# Replacements at the interface of a minibinder with the aphid protein ACYPI001714

Target, the ACYPI001714 protein from Aphidomorpha (possibly a single domain of it): MPSAIETKNVTRREILDMMNEKEKLEQQLKSLGEVLQSHRVGMDEPLVDDQDFPRNDIDVYQIRLIRNRIICTRNDLKAIMDRIEKSLNAYFTQSNHNEPEQHIHNGHCSLKPDN

Starting design, an 88-residue minibinder: MSKKAEEYKERAKGLGEKQSLILLLEASKDEVEEFVEEVIEKGLSVEEAREEIYNFIKEVFGGAPEYQLQDLTKNLLIEVFFKLLLKQ

Modelled complex:
Amino acid sequence: MPSAIETKNVTRREILDMMNEKEKLEQQLKSLGEVLQSHRVGMDEPLVDDQDFPRNDIDVYQIRLIRNRIICTRNDLKAIMDRIEKSLNAYFTQSNHNEPEQHIHNGHCSLKPDN
Amino acid sequence: MSKKAEEYKERAKGLGEKQSLILLLEASKDEVEEFVEEVIEKGLSVEEAREEIYNFIKEVFGGAPEYQLQDLTKNLLIEVFFKLLLKQ
């Protein structure tokens, strides 16, 4: 049976897989940045002339494809980093439920720790 | 550390946001790595570590906008706890 019930049970393996995906996205972004740099046009320069026609001094089609891939890769990287942070938090909170914060304050173990 | 933050702001003047972040990481790489290892040795909870990491980031990069401080904090938090995971 697939384990569709527990969204909070994050395994070490799942975090390792997400970190590998993050690294792949980082390498992909680096490669795309180098390709864009080879076209001598960054992310922000206009690709149209004064009449709003595509510039004919640059490869507008390829530059737009590269820019779009960079944007998508940045968004994927941001999403995977958010997932990793949440998963690490859940993993260590789950593992540290009996965390050795034995002394929570307010009278030294006389009350519940959430004070 | 506030002295390094002022030196870094001076170097980052005139750079775009992305280039400023890259320059911050390069200029402070050794200090960041040393701090990461210190946090790992303390055995902190995620919330305790986030607080210490943010305070370190603010000390070193205090002139940066808050969203950059938060982004850097997330990066370091992930690094710290991934290293702890690997030690298991």
């Amino acid at each position: 049976m697939p384990s569709a019930i527990e969204t909070k049970n994050v395994t070490r393996r799942e975090i390792l897989d997400m970190m590998n995906e993050k690294e792949k996205l980082e390498q992909q972004l680096k490669s795309l940045g180098e390709v864009l740099q080879s076209h001598r046009v960054g992310m922000d320069e206009p690709l149209v002339d004064d009449q709003d026609f595509p510039r004919n001094d640059i490869d507008v089609y390829q530059i737009r494809l590269i820019r779009n891939r960079i944007i998508c890769t940045r968004n994927d990287l941001k999403a995977i980093m958010d997932r990793i942070e949440k998963s690490l938090n859940a993993y260590f909170t789950q593992s540290n439920h009996n965390e050795p914060e034995q002394h929570i304050h307010n009278g030294h173990c006389s009350l519940k720790p959430d004070n | 550390m506030s002295k390094k933050a002022e030196e870094y702001k001076e170097r980052a003047k005139g750079l775009g946001e992305k280039q400023s972040l890259i320059l911050l990481l390069e200029a402070s790489k050794d200090e960041v790595e040393e701090f990461v290892e210190e946090v790992i040795e303390k055995g902190l909870s995620v919330e305790e570590a986030r607080e210490e990491i943010y305070n370190f980031i603010k000390e070193v990069f205090g002139g940066a906008p808050e969203y950059q401080l938060q982004d850097l904090t997330k990066n370091l938090l992930i690094e710290v706890f991934f290293k702890l995971l690997l030690k298991q």

The starting design lay against a helical surface of the target, mainly through binder helix 4. Binder I78, F81, F82, L84 and L85 covered a largely hydrophobic patch that included target I15, L16, M19, M81, I84, L88, Y91 and F92. Beside it, binder R50 and K74 formed salt bridges with target E85 and D82, respectively.

All structures and binding effects described here were predicted by computation, and none was measured. Each trial was compared with the baseline, meaning the best design up to that point, and every replacement was made in the binder.

## The margins of the site

In trial 1, L86Y, at the end of binder helix 4, ranked far worse than the starting design. The leucine had only grazed target R12 and L16, and the tyrosine did no more. The binder shifted on the target, and its V46 met target F92. The local contacts did not explain so large a penalty, although the shift suggested that the ring was hard to accommodate.

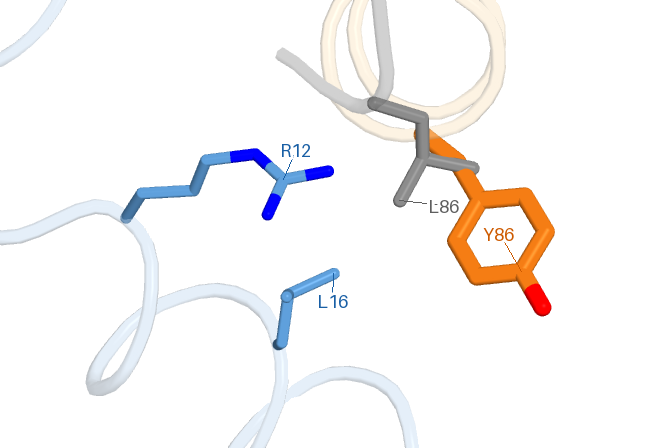
L86Y beside target R12 and L16, with the old side chain in gray, the new one in orange and target residues in blue. In every panel, a dashed line is a polar contact in that particular model; the text follows the consensus of the predictions, so the two can differ.

Trial 2 introduced K18F in helix 2, and predicted affinity was higher. Whereas the lysine had brushed the similarly charged target R74, the phenylalanine rested on target L29, plausibly a better match because it buried nonpolar surface. Elsewhere, binder E17 gained a salt bridge with target K78, binder N75 a hydrogen bond to target K22, and binder F82 a contact with target I15. K18F was carried forward.

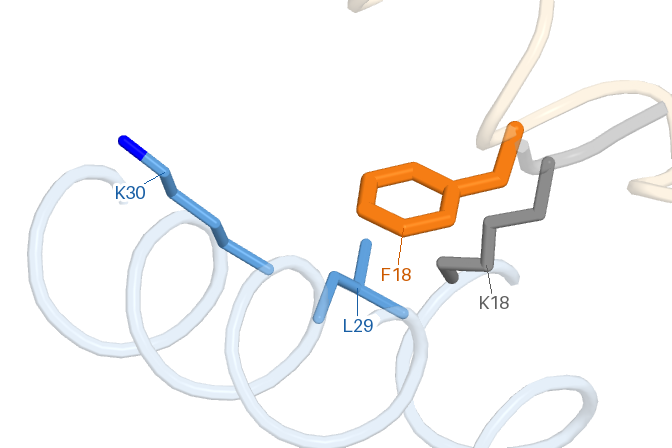
K18F with target L29 and K30, the old binder superimposed on the new pose.

E47D, in helix 3, left the ranking essentially unchanged in trial 3 and was not retained. Neither acid made a lasting contact with the target, so shortening the side chain while keeping its charge probably mattered little. Binder F18 picked up a contact with target L77, to no evident benefit.

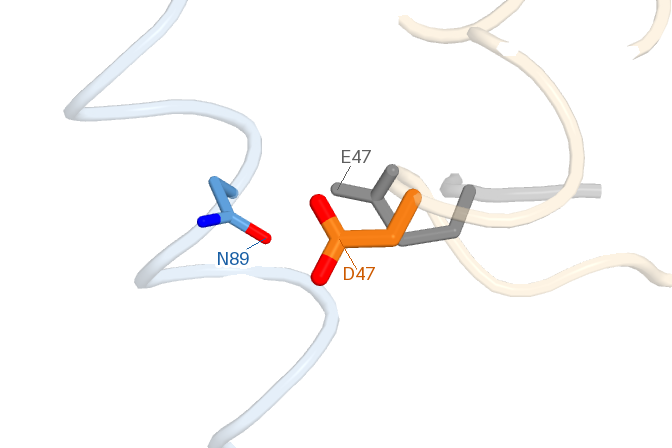
E47D, shown with target N89.

## Helix 4 and the acidic patch

In trial 4, K74N was predicted to destabilize the complex. The lysine, on helix 4, had lain along target M81 and E85 and formed salt bridges with target D82 and E85. The shorter, neutral asparagine scarcely reached E85, and the contacts that binder E17, N75 and F82 had gained in trial 2 disappeared. Loss of reach across this patch was a likely cause, and K74 stayed.

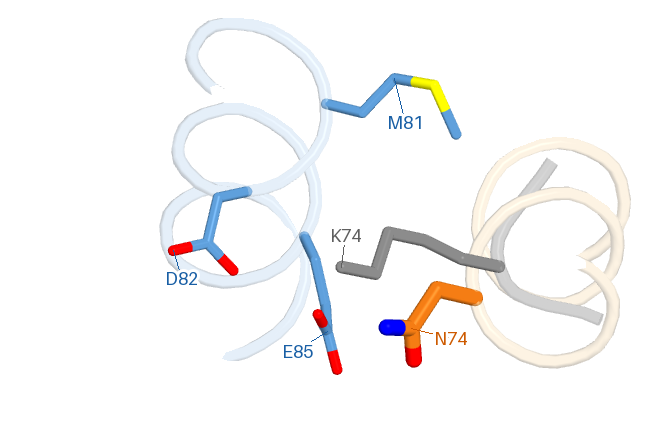
K74N opposite target M81, D82 and E85.

Trial 5 made the replacement D71Q, about one helical turn earlier, with little effect on predicted affinity. The aspartate had been in marginal contact with target K78 and M81, and the glutamine only skirted K78. The negative charge therefore seemed to contribute little here, and the baseline stood.

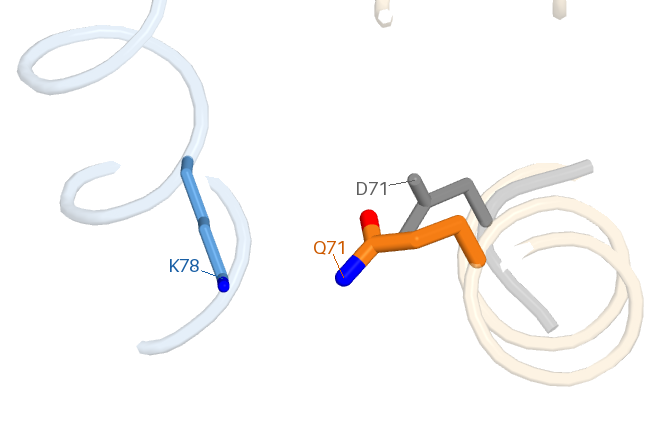
D71Q near target K78.

With K74Y, in trial 6, the modelled interaction became much weaker. Tyrosine still lay against target M81 and E85, but it exchanged the salt bridges to target D82 and E85 for hydrogen bonds. The binder also moved, parting its E17 from target K78 and its I78 from target L88, and breaking the hydrogen bond from its Q88 to target Y91. The large ring may have fitted locally only at the expense of the wider interface.

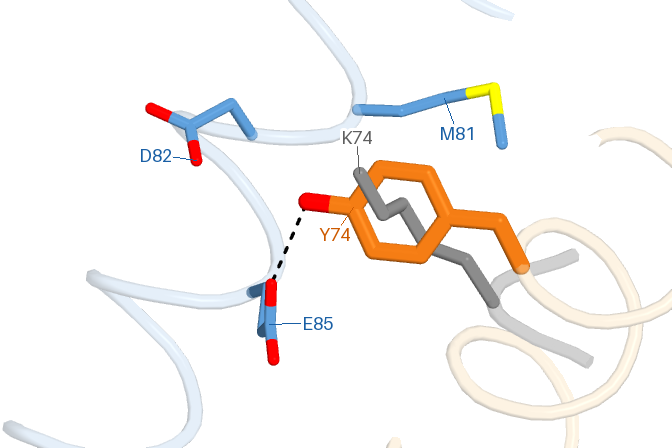
K74Y with target M81, D82 and E85.

K74H ranked about level with the baseline in trial 7. Histidine sat against target M81 and D82 and hydrogen-bonded to target E85, although binder E17 lost its salt bridge with target K78 and binder L85 its contact with target F92. Salt bridges at position 74 thus appeared dispensable if the side chain could still engage the patch without displacing the binder. Lysine was kept.

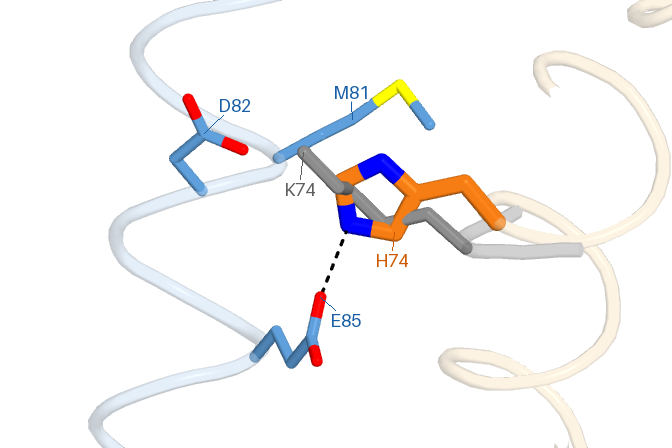
K74H facing target M81, D82 and E85.

## The end of helix 4 and the loop leading into helix 2

Trial 8 combined L85Y/L86Y, and predicted affinity was far lower. Binder Y85 kept the leucine's packing with target R12, I15, Y91 and F92 and added target L88, but the backbone hydrogen bond to R12 was lost. Binder Y86 pressed on target R12 and L16, the pose changed, and binder I78 left target L88. Because L86Y alone had carried a large penalty in trial 1, the part played by L85Y could not be judged.

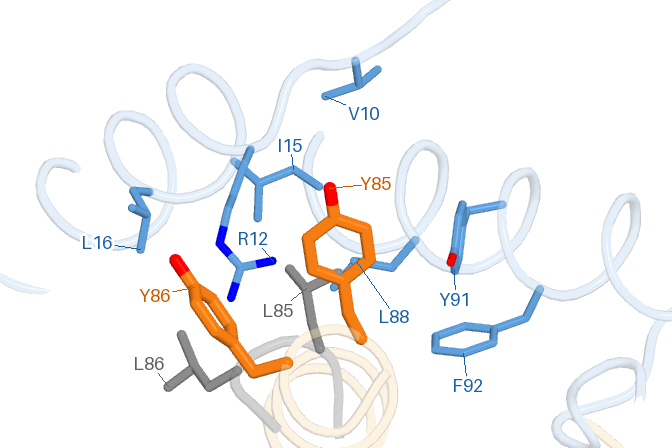
L85Y/L86Y among target residues including R12, I15, L16, L88, Y91 and F92.

In trial 9, G16D/L85M was predicted to stabilize the complex. The loop glycine had made no persistent contact, whereas the aspartate lay against target I70 and R74 and formed a salt bridge with the arginine. The flexible methionine preserved the leucine's contacts, including the backbone hydrogen bond, and extended to target L16. Binder E17 also settled against target R74, and binder F18 against target L77 and K78. Either replacement could have supplied the gain, and both entered the baseline.

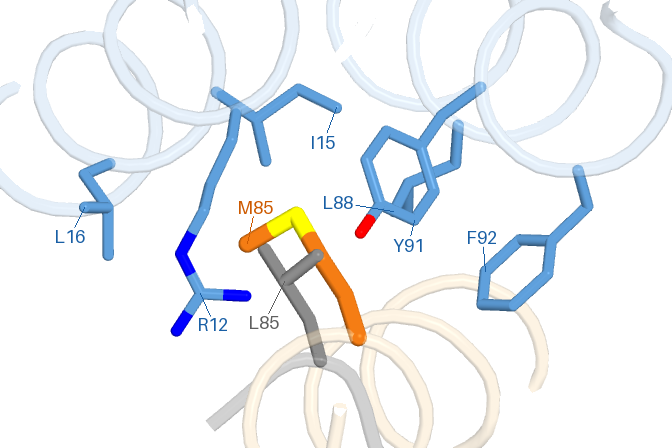
L85M with target R12, I15, L16, L88, Y91 and F92.

D16V/L86W, tested in trial 10, ranked worse than this new baseline. Valine gave up the salt bridge with target R74 and lay instead against target G33, L36 and M43, while tryptophan made firmer contact with target L16 than leucine had. The backbone hydrogen bond between binder G14 and target M43 was lost, as was the salt bridge between binder E17 and target K78. The altered loop contacts, the bulky ring or both may have been responsible.

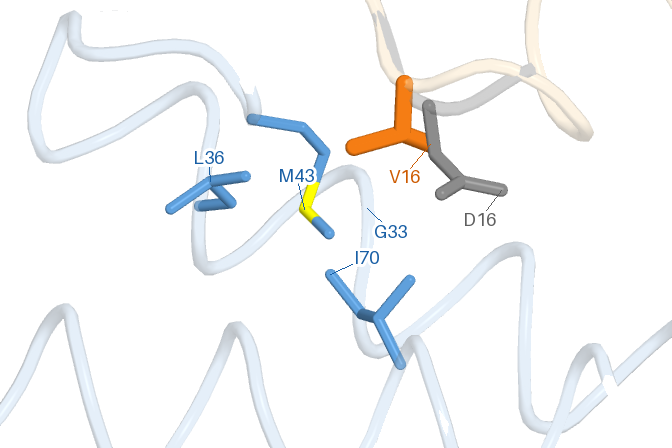
D16V with target G33, L36, M43 and I70, the old binder overlaid on the new pose.

Trial 11 paired E17R/F81L and produced no appreciable change in the modelled interaction. The glutamate, on helix 2, had formed salt bridges with target R74 and K78, but arginine found no stable partner, as might be expected beside basic residues. Leucine retained the phenylalanine's contacts with target L88 and F92. As the pose shifted, binder D16 left target I70 and R74, and binder F18 reached target G33, M43 and I70. Gains may have offset losses, and neither replacement was kept.

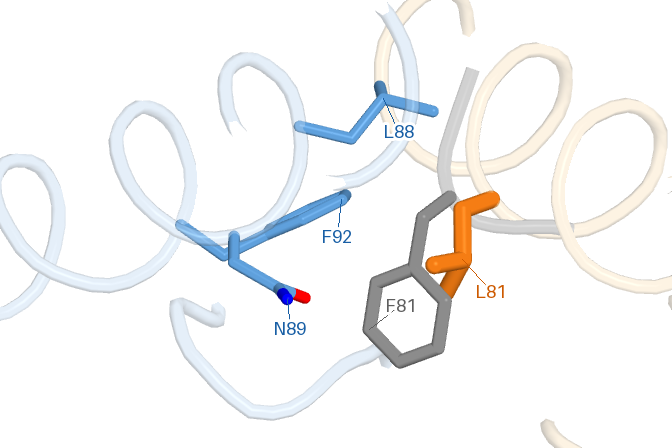
F81L with target L88, N89 and F92, the old binder aligned to the new pose.

L15H/L86F was expected to reduce affinity sharply in trial 12. Loop position 15 merely traded a glancing contact with target M43 for one with target Q37, while the phenylalanine leaned on target L16. Binder G14 lost its backbone hydrogen bond with target M43, and binder D16 and E17 lost packing against target I70 and R74, respectively. The result matched those of the other aromatic residues at position 86, although a cost from the histidine could not be excluded.

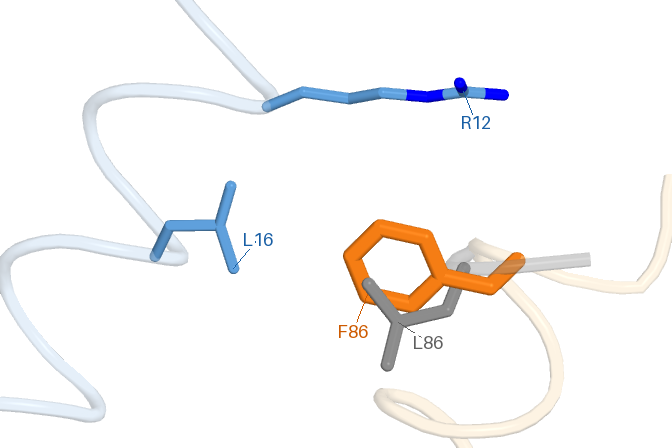
L86F next to target R12 and L16.

In trial 13, L15V ranked much the same as the baseline and was set aside. Valine, like leucine, made only slight contact with target M43, which suggested that this side chain bore little of the interface.

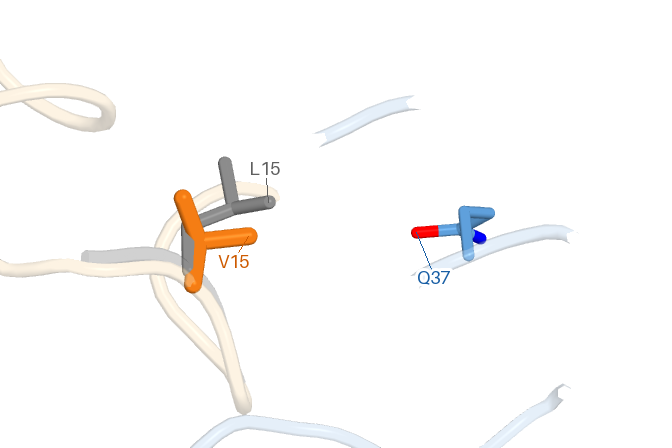
L15V, drawn with target Q37.

Trial 14 tested F81Q, and the modelled interaction became stronger. Glutamine lay against target L88 and F92, as phenylalanine had, so the local contacts offered no clear explanation. The binder shifted much as in trial 11, bringing its F18 against target G33 and M43. Binder G14 lost its hydrogen bond with target M43, and binder D16 moved off target I70 and R74 to sit near the like-charged target D44. A slimmer side chain may have allowed a better overall seating despite these losses. F81Q joined the baseline.

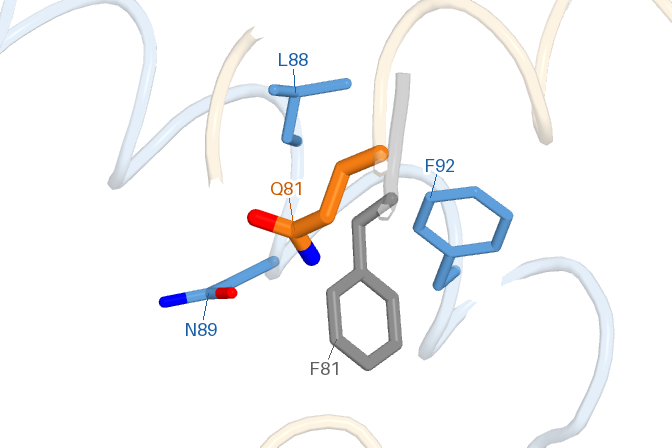
F81Q alongside target L88, N89 and F92.

## The contact faces of helices 2 and 4

I78K, on helix 4, was predicted to destabilize the complex severely in trial 15. Isoleucine had nestled among target M19, K22, M81 and I84. Of these, lysine kept only M81, hydrogen-bonding to its backbone, and formed a salt bridge with target E85. Binder K74 lost its salt bridge with target D82, and binder N75 its hydrogen bond to target E26. The new polar contacts apparently could not make up for vacating a mostly hydrophobic pocket.

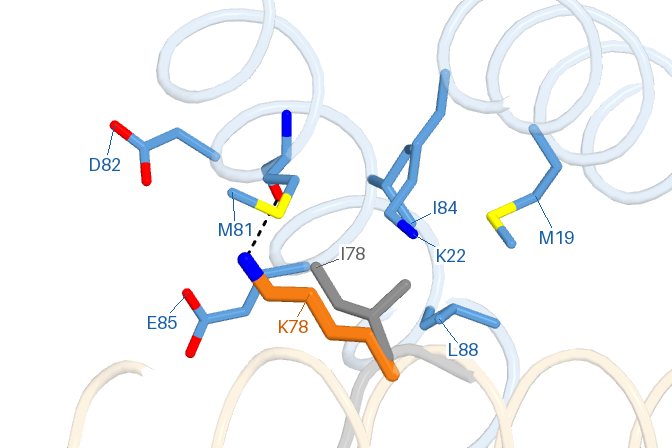
I78K amid target M19, K22, M81, D82, I84, E85 and L88.

Predicted affinity was lower for L25E/K74Y in trial 16. On helix 2, leucine had rested against target E26 and K30, whereas glutamate kept only E26 and placed a negative charge beside that acid. Tyrosine again removed the salt bridges at position 74, leaving a hydrogen bond to target D82. Binder E17 lost its salt bridge with target R74, although binder E26 gained one with target K30. Either replacement could have contributed to the decline.

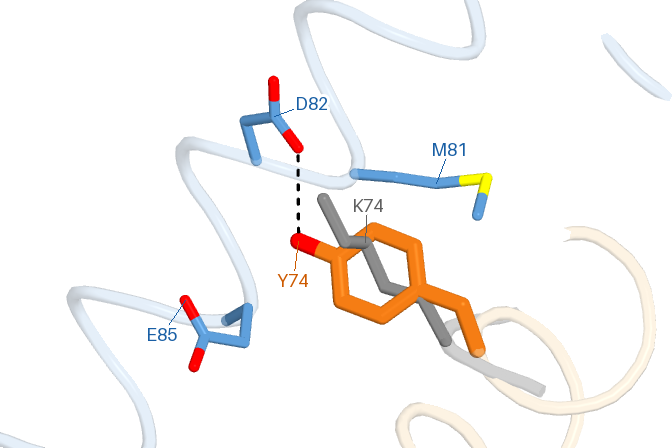
K74Y, shown with target M81, D82 and E85.

In trial 17, K29D/Q88Y was expected to leave affinity about where it was. The aspartate, on helix 2, removed a positive charge from the vicinity of target K30 but hardly engaged that lysine. At the binder's C terminus, tyrosine exchanged the glutamine's hydrogen bond to target Y91 for a faint contact. The effects may have cancelled or may both have been small, and the pair was not adopted.

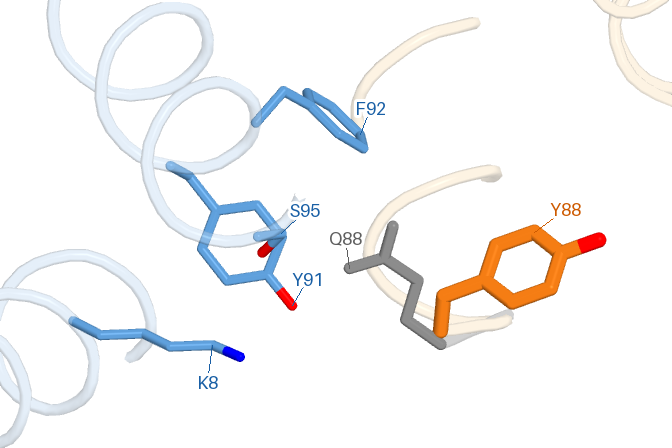
Q88Y with target K8, Y91, F92 and S95.

L25A ranked worse in trial 18. Alanine lost the leucine's packing against target E26 and K30, and binder E17 no longer lay against target R74. The close approach of binder K29 to the like-charged target K30 also disappeared, without rescuing the design. Charged side chains have nonpolar stems, and leucine probably helped by covering them, a reading also consistent with trial 16.

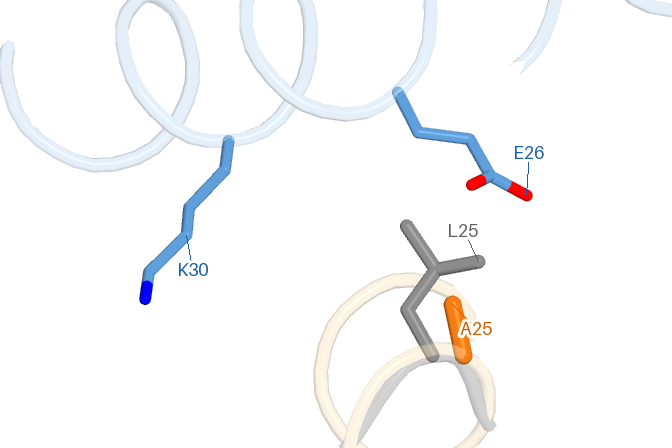
L25A opposite target E26 and K30.

## The interface as a whole

The best design was the baseline established in trial 14. It carried G16D/K18F/F81Q/L85M and ranked far better than the starting design, and its interface was predicted with confidence.

Final design: MSKKAEEYKERAKGLDEFQSLILLLEASKDEVEEFVEEVIEKGLSVEEAREEIYNFIKEVFGGAPEYQLQDLTKNLLIEVQFKLMLKQ

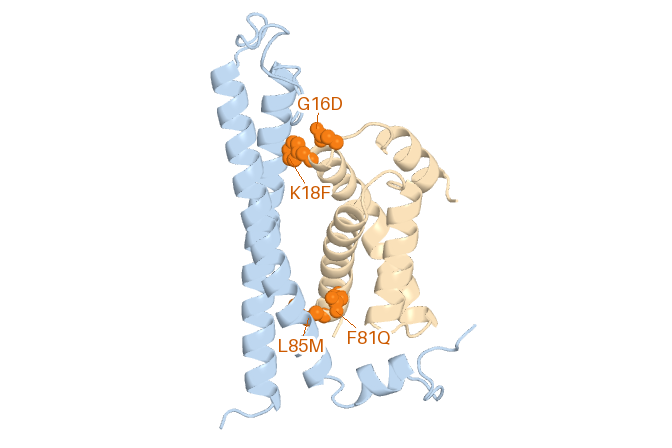
The final complex, with the target in pale blue, the binder in pale orange and the side chains that differ from the start as orange spheres.

Against this target, the predictions favored a hydrophobic face on binder helix 4, with isoleucine at 78 in the pocket around target M19, M81 and I84. Binder F82 and L84, which were never varied, extended that face, and methionine or leucine at 85 filled the space by target I15 and Y91 while keeping the backbone hydrogen bond to target R12. Position 81 needed no ring, since glutamine ranked above phenylalanine. Opposite target D82 and E85, position 74 was best served by lysine or histidine.

At the other part of the interface, the predictions favored nonpolar side chains on helix 2: phenylalanine at 18, against target L29, G33, M43 and I70, and leucine at 25, across target E26 and K30. Glutamate at 17 paired with target R74. Aspartate at 16 improved the ranking only in company with L85M and later lost its salt bridge, so its own value remained uncertain. Binder positions 15, 47 and 71 tolerated the modest replacements tested singly.

The predictions disfavored lysine at binder position 78, asparagine or tyrosine at 74, alanine and possibly glutamate at 25, and every design with an aromatic residue at 86. Overall, they favored side chains that suited their own patch of the target while leaving the hydrophobic face of helix 4 well seated.